Mutations in a nanobody designed against RuvC

The target is bacterial crossover junction endodeoxyribonuclease RuvC, which cleaves Holliday junctions in DNA, and the binder is a 124-residue nanobody. Binding has not been measured; all structures and effects described here come from computational prediction.

Target sequence: MTMFRRFMLILIYLMKSWSRPLNPMRILGIDPGLRVCGYGLIENSSGVLKVLEAGVITTNPKQTLQQRLDEIYRSLAELITESKPDVMILEKLYAHHRHPATAFLLGHARGVICLLCAQYKLGLVEYLPTRIKKAIVGNGHAGKLQIKNMIERLLNIKGGNYLFDVTDALALAVAHAYIAALDKRKR

Starting nanobody: EVQLLESGGGEVQPGGSLRLSCAASGFTFSDYLMSWYRQAPGKQREWVSYIRADGKTEYAESVKGRFTISRDNAKNTLYLQMSSLRAEDTAVYYCAKHSLYGGRYLFGPGLVVWGQGTLVTVKP

A model of the two together, with the target as the first chain:
Amino acid sequence: MTMFRRFMLILIYLMKSWSRPLNPMRILGIDPGLRVCGYGLIENSSGVLKVLEAGVITTNPKQTLQQRLDEIYRSLAELITESKPDVMILEKLYAHHRHPATAFLLGHARGVICLLCAQYKLGLVEYLPTRIKKAIVGNGHAGKLQIKNMIERLLNIKGGNYLFDVTDALALAVAHAYIAALDKRKR
Amino acid sequence: EVQLLESGGGEVQPGGSLRLSCAASGFTFSDYLMSWYRQAPGKQREWVSYIRADGKTEYAESVKGRFTISRDNAKNTLYLQMSSLRAEDTAVYYCAKHSLYGGRYLFGPGLVVWGQGTLVTVKP
């Protein structure tokens, strides 16, 4: 068999892969916060994860609560309209916090995100912090730097110089991709 | 055309101080989050600090308490005051402008405008 025939077989295989129905999943992780809201959007194409967009939304603390929430809403609505994610992922919030005022403000930001999910008909999935960490590094008590380093490696984005707010948001999306794949195998 | 020009690098003894400057042009400087990054020989470029348009700052853990980022919006200039310098702070320091789109600051390769860098050498 000549090398030309082997090349043609590889090309035919690649063309079949391109012509098959692809089922990419766009997963949007959100690390909510009134001052800084981190987000990470990934695409899962048959187990291959790619970052489509990642960043932060910031608000001015001198503005009113409603103005700050509106800015978060408008910025995320634009992202959702442009990128059309399939599902949005949040960290599960316990009702009990050491700092009740901080938990209350976080609830406002989360409420806006939940409203967006309803309005744009997105799935909403929540995970406990330990579940996210265990999915990413195999240790439910991993530190922020360990998670950041693993996320940058898994997504091949080490040159991107990402903040923790961004890599925490990406970790939500990646954890969902792994957990959803595991759940399919159990059934 | 966005331009960032760093200056103020040089050689310094351990424990010494330096002040870096970054002259910015080609955009509305006061509207943007600005950052300092650094790259040591043989290592990936790493984030050092940012300052938001409203003046709020954040620092990498390795430089907290030793470095101070500031900005002068009237002069379109970003600063980094470095003190208690250590050998591991030896690097080329870069000023960075992040892309802003739809109220979002974007992170990722090709989404950051870099200056040419200024070398800081902390003698052993």
């Amino acid at each position: 068999m000549t090398m030309f025939r082997r090349f043609m077989l590889i090309l035919i295989y690649l063309m079949k892969s391109w012509s098959r129905p692809l089922n990419p999943m766009r997963i949007l992780g959100i690390d909510p916060g009134l001052r800084v809201c981190g987000y990470g959007l990934i695409e899962n194409s048959s187990g291959v994860l790619k970052v489509l967009e990642a960043g932060v939304i910031t608000t001015n603390p001198k503005q009113t609560l409603q103005q700050r929430l509106d800015e978060i809403y408008r910025s995320l609505a634009e992202l959702i309209t442009e990128s059309k994610p399939d599902v949005m992922i949040l960290e599960k919030l316990y009702a009990h916090h050491r700092h009740p005022a901080t938990a209350f403000l976080l609830g406002h930001a989360r409420g806006v995100i939940c409203l967006l999910c309803a309005q744009y008909k997105l799935g909403l999935v929540e995970y406990l912090p330990t579940r996210i960490k265990k999915a990413i590094v195999g240790n439910g008590h991993a530190g922020k730097l360990q998670i950041k380093n693993m996320i940058e490696r898994l997504l091949n984005i080490k040159g991107g110089n990402y903040l923790f707010d961004v890599t925490d948001a990406l970790a939500l999306a990646v954890a969902h991709a792994y957990i959803a794949a595991l759940d399919k195998r159990k059934r | 055309e966005v331009q960032l020009l760093e200056s103020g690098g040089g050689e310094v003894q351990p424990g010494g101080s330096l002040r870096l400057s970054c002259a910015a042009s080609g955009f509305t400087f006061s509207d943007y989050l600005m950052s300092w990054y650094r790259q040591a020989p043989g290592k990936q470029r790493e984030w050092v600090s940012y300052i938001r348009a409203d003046g709020k700052t954040e620092y990498a853990e390795s430089v907290k308490g030793r470095f101070t980022i500031s900005r002068d919006n009237a002069k379109n200039t970003l600063y980094l005051q470095m003190s208690s310098l250590r050998a591991e702070d030896t690097a080329v320091y870069y000023c960075a402008k992040h892309s802003l789109y739809g109220g979002r600051y974007l992170f990722g390769p090709g989404l950051v405008v870099w200056g040419q860098g200024t070398l800081v050498t902390v003698k052993p």

Residues are numbered sequentially along each chain, not by an antibody scheme. The nanobody's CDR3 loop lies along a target strand, where binder Tyr105 and Phe107 form backbone hydrogen bonds with target Val56 and Ala54, and binder Arg104 forms salt bridges with target Glu53 and Glu82. CDR2 sits near target Arg35 and Thr58, while the framework meets target Asn161 and Leu163. Each mutant is made from the template, the best design so far, which is initially this one.

What happens with Phe107Leu in CDR3, where the phenylalanine rests against target Gly55, Val56, Tyr162, Leu163 and Val166?

Result: Predicted affinity decreases, and the mutant cannot be placed reliably on the target. Leucine is also hydrophobic, but probably covers this broad patch less fully than a flat ring.

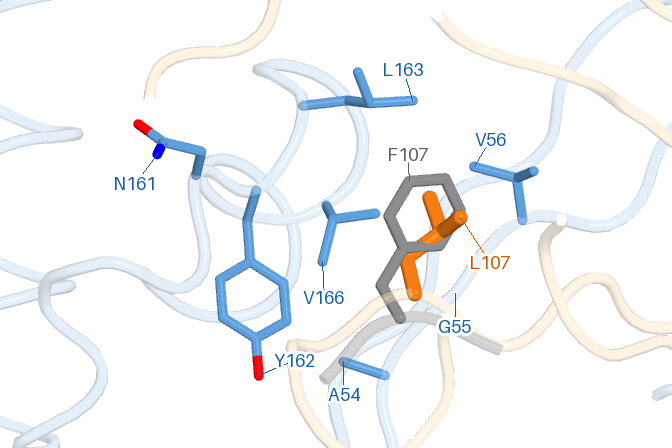
Phe107Leu near target Val56, Tyr162, Leu163 and Val166, with the old side chain gray, the new one orange and target residues blue. These views use one predicted model apiece and draw its polar contacts as dashes; some don't hold up in repeat predictions, and the text doesn't count them.

Binder Asp54, in CDR2, only grazes target Asn60 and Pro61. What does Asp54Asn do?

Result: The mutant ranks worse, with no dependable binding geometry. Asparagine keeps the shape but removes the charge; such faint contacts do not explain why that matters.

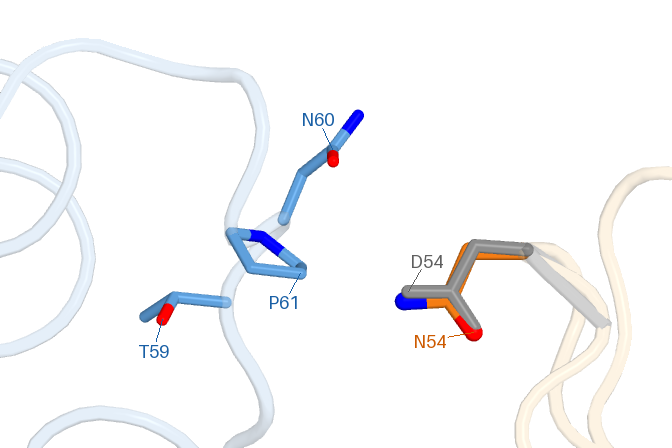
Asp54Asn, overlaid on the template's pose, near target Thr59, Asn60 and Pro61.

How does Pro109Gly fare, replacing a CDR3 proline that leans on target Gly160?

Result: The predicted effect is negative, and the nanobody's position becomes uncertain. Proline restricts the backbone, so flexible glycine may let the loop stray from its bound shape.

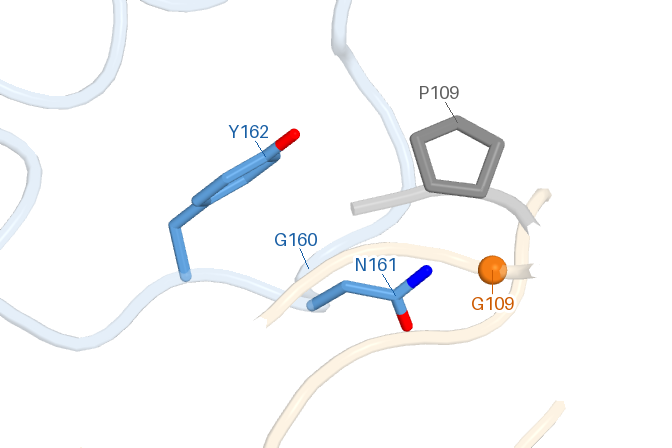
Pro109Gly beside target Gly160, Asn161 and Tyr162.

And Pro109Trp, at the same contact with target Gly160?

Result: Predicted affinity decreases sharply, and no credible complex emerges. Tryptophan also lacks proline's constraint, and its bulk may crowd the target loop.

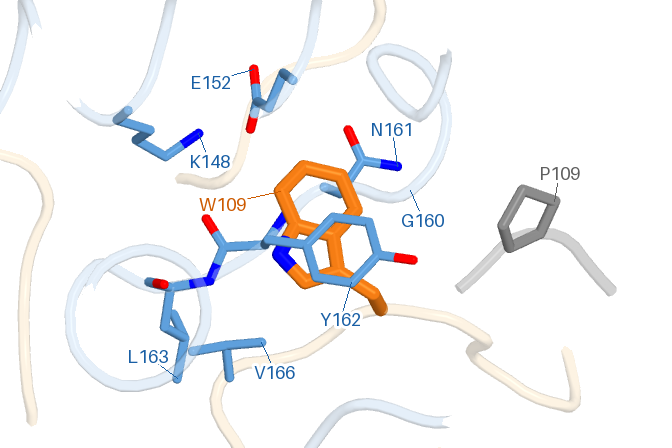
Pro109Trp, overlaid on the template's pose, near target Gly160, Asn161 and Tyr162.

What does Phe107Ile do in the ring's place against target Val56, Tyr162, Leu163 and Val166?

Result: It is predicted to be strongly deleterious, leaving the binding mode unresolved. Like leucine, isoleucine lacks the ring, and branching next to the backbone may make it fit still less well.

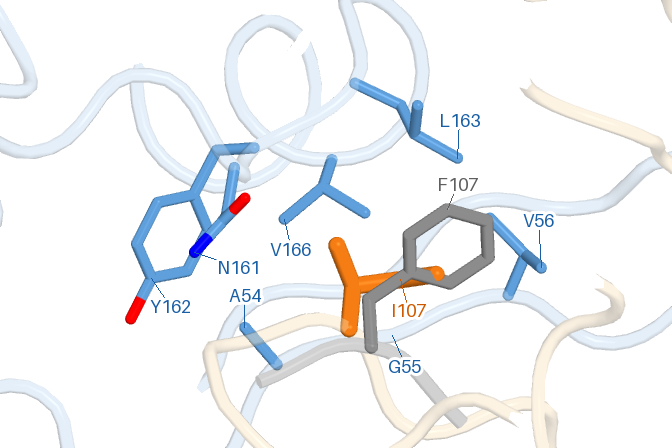
Phe107Ile among target Val56, Tyr162, Leu163 and Val166.

Binder Gly108 brushes target Gly160 and Tyr162, between Phe107 on its hydrophobic patch and Pro109 on target Gly160. What if Phe107Tyr, Gly108Pro and Pro109Leu are combined?

Result: This mutant ranks far worse and has no trustworthy pose. The added hydroxyl or the relocated proline could disturb the fit, but their effects cannot be separated.

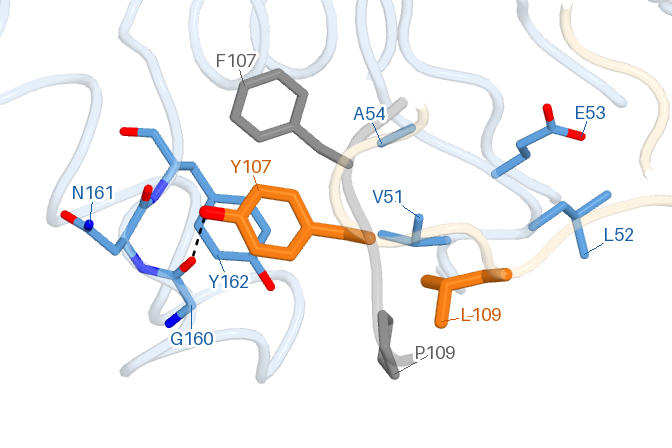
Phe107Tyr and Pro109Leu near target Glu53, Ala54, Gly160 and Tyr162.

What about Asp54Thr, Gly103Asn and Phe107Trp together? Besides the packed ring, these alter light contacts from binder Asp54 to target Asn60 and Pro61, and from binder Gly103 to target Val56, Ile57 and Ser75.

Result: The combination is predicted to weaken binding greatly, with no reliable placement. The larger side chains may lack room, though no single mutation can be blamed.

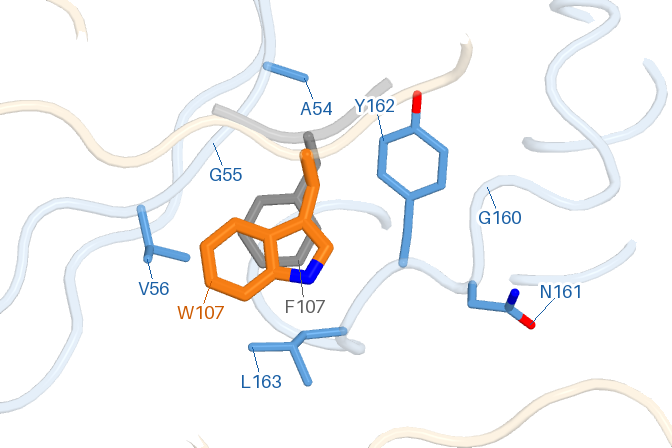
Phe107Trp near target Ala54, Val56, Tyr162 and Leu163.

Binder Lys56, in CDR2, lies near target Arg35, which is also positively charged. What is the effect of Lys56Val?

Result: Predicted affinity increases, and this mutant becomes the template. The valine rests against target Asn60, while binder Arg104 loses its hydrogen bond to target Tyr39. Relief of charge repulsion is the likely benefit, perhaps helped by the new packing.

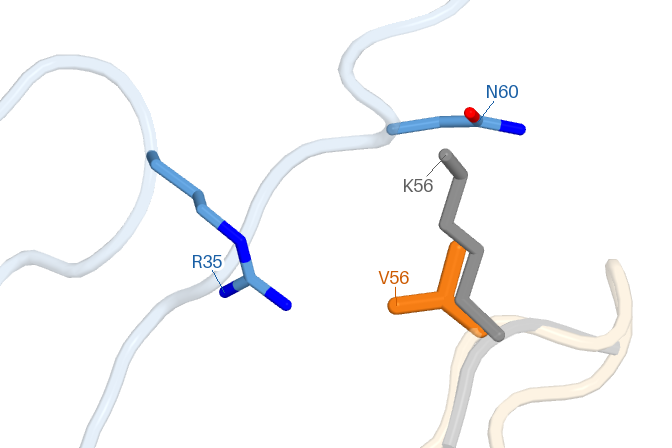
Lys56Val near target Arg35 and Asn60, with the old binder overlaid on the new pose.

In this template, Leu111 of CDR3 contacts target Glu53. How does Leu111Ile compare?

Result: It ranks far worse, and the complex cannot be modelled with confidence. Moving the branch toward the backbone may distort CDR3, but the contact alone does not explain so large an effect.

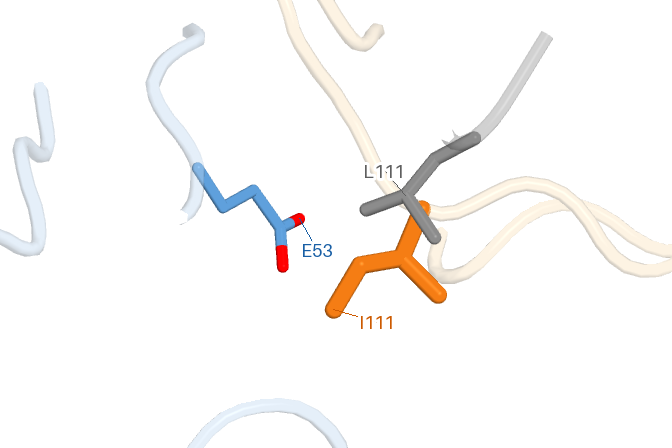
Leu111Ile beside target Glu53.

What follows from Glu58Lys, Tyr105Ile and Leu106Phe? Binder Glu58 forms a salt bridge with target Arg35, Tyr105 lies against target Val56, and Leu106 touches target Tyr39 and Glu53.

Result: Together they are predicted to be deleterious. The lysine trades the salt bridge for contact with target Leu163, the isoleucine preserves the tyrosine's contacts, and the phenylalanine keeps only target Glu53. The broken charge pair is a plausible cost, but is not isolated here.

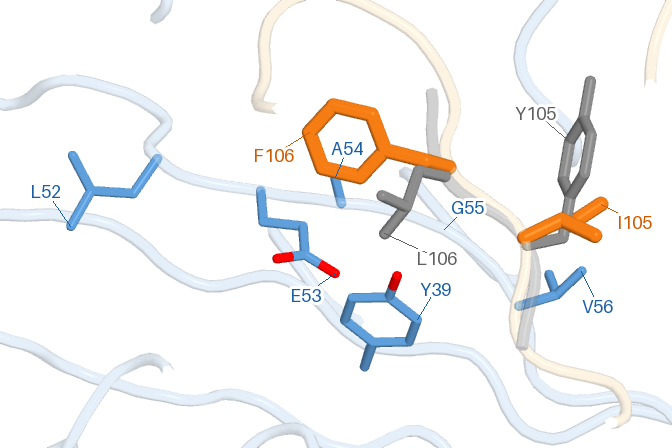
Tyr105Ile and Leu106Phe near target Tyr39, Glu53 and Val56.

What does Tyr105Ile do alone? The tyrosine lies against target Val56, and its backbone hydrogen-bonds to that residue and to target Tyr39.

Result: Predicted affinity decreases. Isoleucine keeps the Val56 contacts but loses the bond to Tyr39. That bond survives in the preceding mutant, so its loss is an uncertain explanation; the aromatic side chain may simply suit this position better.

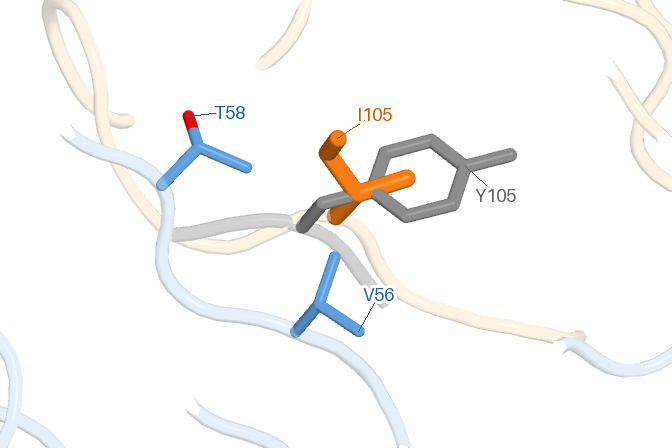
Tyr105Ile beside target Val56 and Thr58.

Binder Arg104 lies against target Tyr39, Ile57 and Leu79 while pairing with target Glu53 and Glu82. How does Arg104His fare?

Result: It is predicted to weaken binding. The pose shifts, and histidine only skims target Tyr39 and the Ala54 to Val56 stretch. Binder Tyr101 gains contacts with target Glu71 and Arg74, but Tyr105 loses its backbone bond to target Val56, and Phe107 leaves target Leu163 and Val166. Histidine, shorter and mostly uncharged, probably cannot anchor the loop between the glutamates.

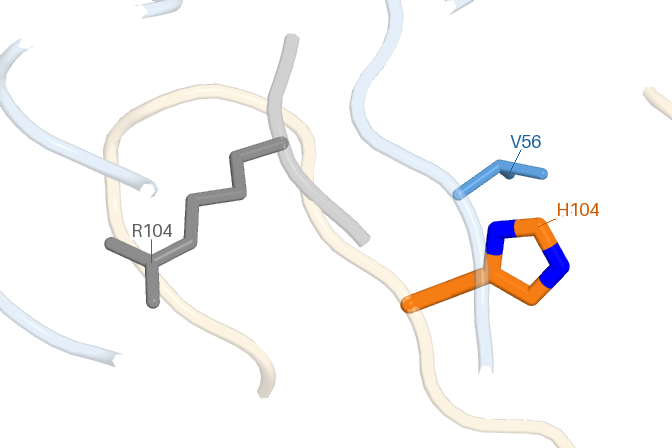
Arg104His near target Val56, with the old binder overlaid on the new pose.

What happens with Leu33Trp, at a CDR1 position that has no consistent contact with the target?

Result: The predicted effect is positive, and the mutation joins Lys56Val in the template. Tryptophan reaches target Val56, Thr58 and Leu163, probably filling space that leucine leaves empty. Binder Arg52 gains a hydrogen bond to the backbone of target Arg35, and Arg104 regains its bond to target Tyr39, although Tyr105 stops packing against target Val56.

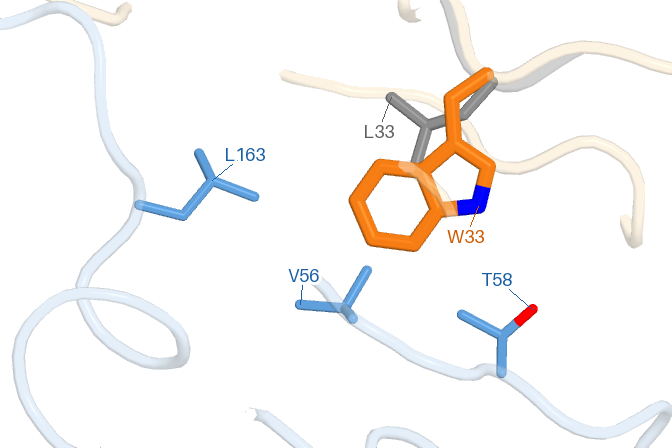
Leu33Trp near target Val56, Thr58 and Leu163, with the old binder overlaid on the new pose.

How do Tyr101Arg, Gly108Asn and Leu111Ser act together in CDR3? Tyr101 touches and hydrogen-bonds to target Glu82, Gly108 grazes target Tyr162, and Leu111 now has no stable target contact.

Result: The mutant ranks better, and all three mutations enter the template. Asn108 hydrogen-bonds to the backbone of target Leu52 and Ala54 and rests against Glu53, while neither Arg101 nor Ser111 steadily engages the target. The pose shifts: binder Glu46 and Trp47 gain contacts with target Asn161 as binder Tyr37 loses its bond there, and binder Tyr50 meets target Val56 as Trp33 leaves that residue and target Leu163. The asparagine's grip on the strand may supply the gain, but no mutant tests it alone.

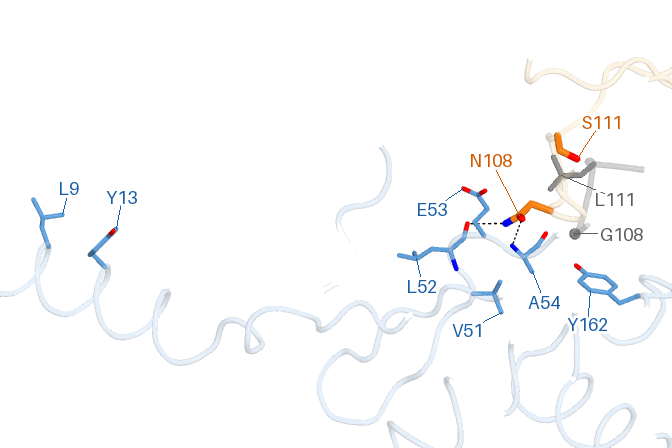
Gly108Asn and Leu111Ser with target Leu52, Glu53, Ala54 and Tyr162.

Binder Asp54 now hydrogen-bonds to target Asn60. What does Asp54Asn do in this setting?

Result: Predicted affinity decreases steeply. Asparagine loses that bond and merely brushes target Thr59 and Pro61. The new contacts of binder Glu46, Trp47 and Tyr50 disappear, while Trp33 settles against target Val56, Thr58 and Leu163. Since the mutation is unfavorable in both settings, the negative charge itself may matter.

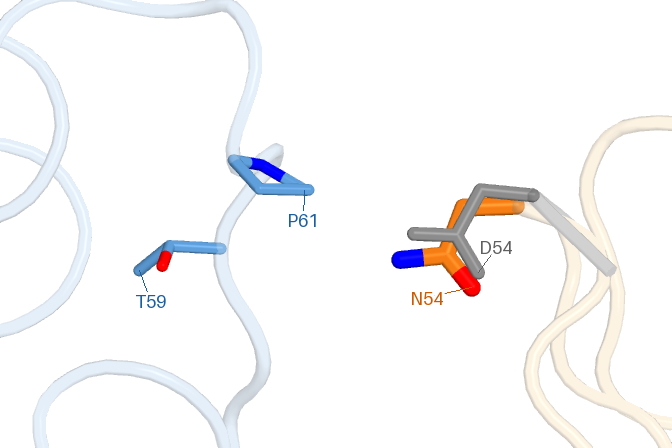
Asp54Asn near target Thr59 and Pro61, with the old binder overlaid on the new pose.

What is the effect of Glu58Tyr, Tyr105Thr and Phe107Arg? Binder Glu58 pairs with target Arg35 and touches Thr58, Tyr105 bonds to the backbone of target Val56, and Phe107 covers its hydrophobic patch.

Result: The predicted effect is strongly negative, and no convincing pose remains. Losing a salt bridge and bringing a charge to a nonpolar surface could both contribute, as could removing the ring of Tyr105.

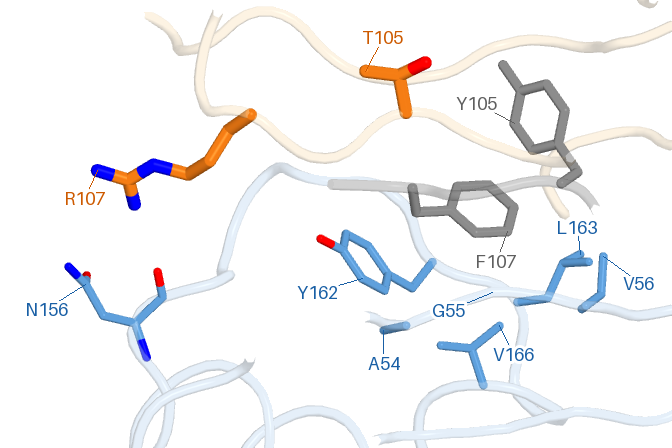
Phe107Arg and Tyr105Thr, overlaid on the template's pose, near target Val56, Tyr162, Leu163 and Val166.

The best design of the series carries Leu33Trp, Lys56Val, Tyr101Arg, Gly108Asn and Leu111Ser. It ranks far better than the start, and its interface is predicted with moderate confidence.

Final nanobody: EVQLLESGGGEVQPGGSLRLSCAASGFTFSDYWMSWYRQAPGKQREWVSYIRADGVTEYAESVKGRFTISRDNAKNTLYLQMSSLRAEDTAVYYCAKHSLRGGRYLFNPGSVVWGQGTLVTVKP

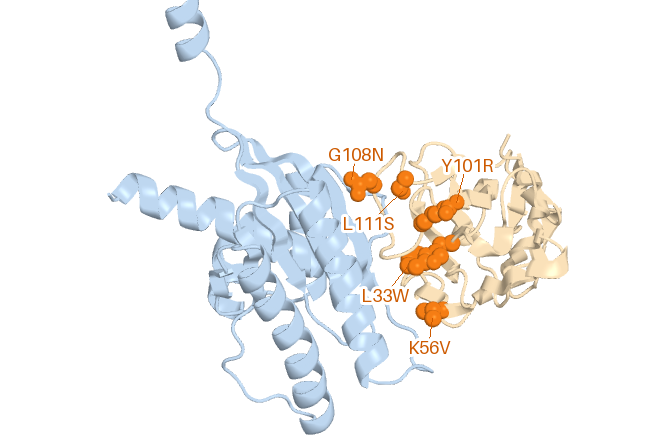
The final complex, with the target pale blue, the binder pale orange and side chains that differ from the start as orange spheres.

What does this target want from a binder? The predictions favor a CDR3 whose backbone pairs with the target strand at Ala54 and Val56. They favor phenylalanine at binder position 107, against target Val56, Tyr162, Leu163 and Val166, and arginine at 104, reaching target Glu53, Glu78 and Glu82. Tyrosine at 105 and proline at 109 outrank their tested replacements. Asparagine at 108 adds hydrogen bonds to the strand, though its support comes only from a combined mutant.

Outside CDR3, the predictions favor tryptophan at binder position 33, aspartate at 54, uncharged valine at 56 and, less certainly, glutamate at 58 facing target Arg35. They argue against positive charge near that arginine, aliphatic replacements for Phe107, glycine or tryptophan at 109, and isoleucine at 111. Even conservative mutations such as Asp54Asn and Leu111Ile can carry a large predicted cost.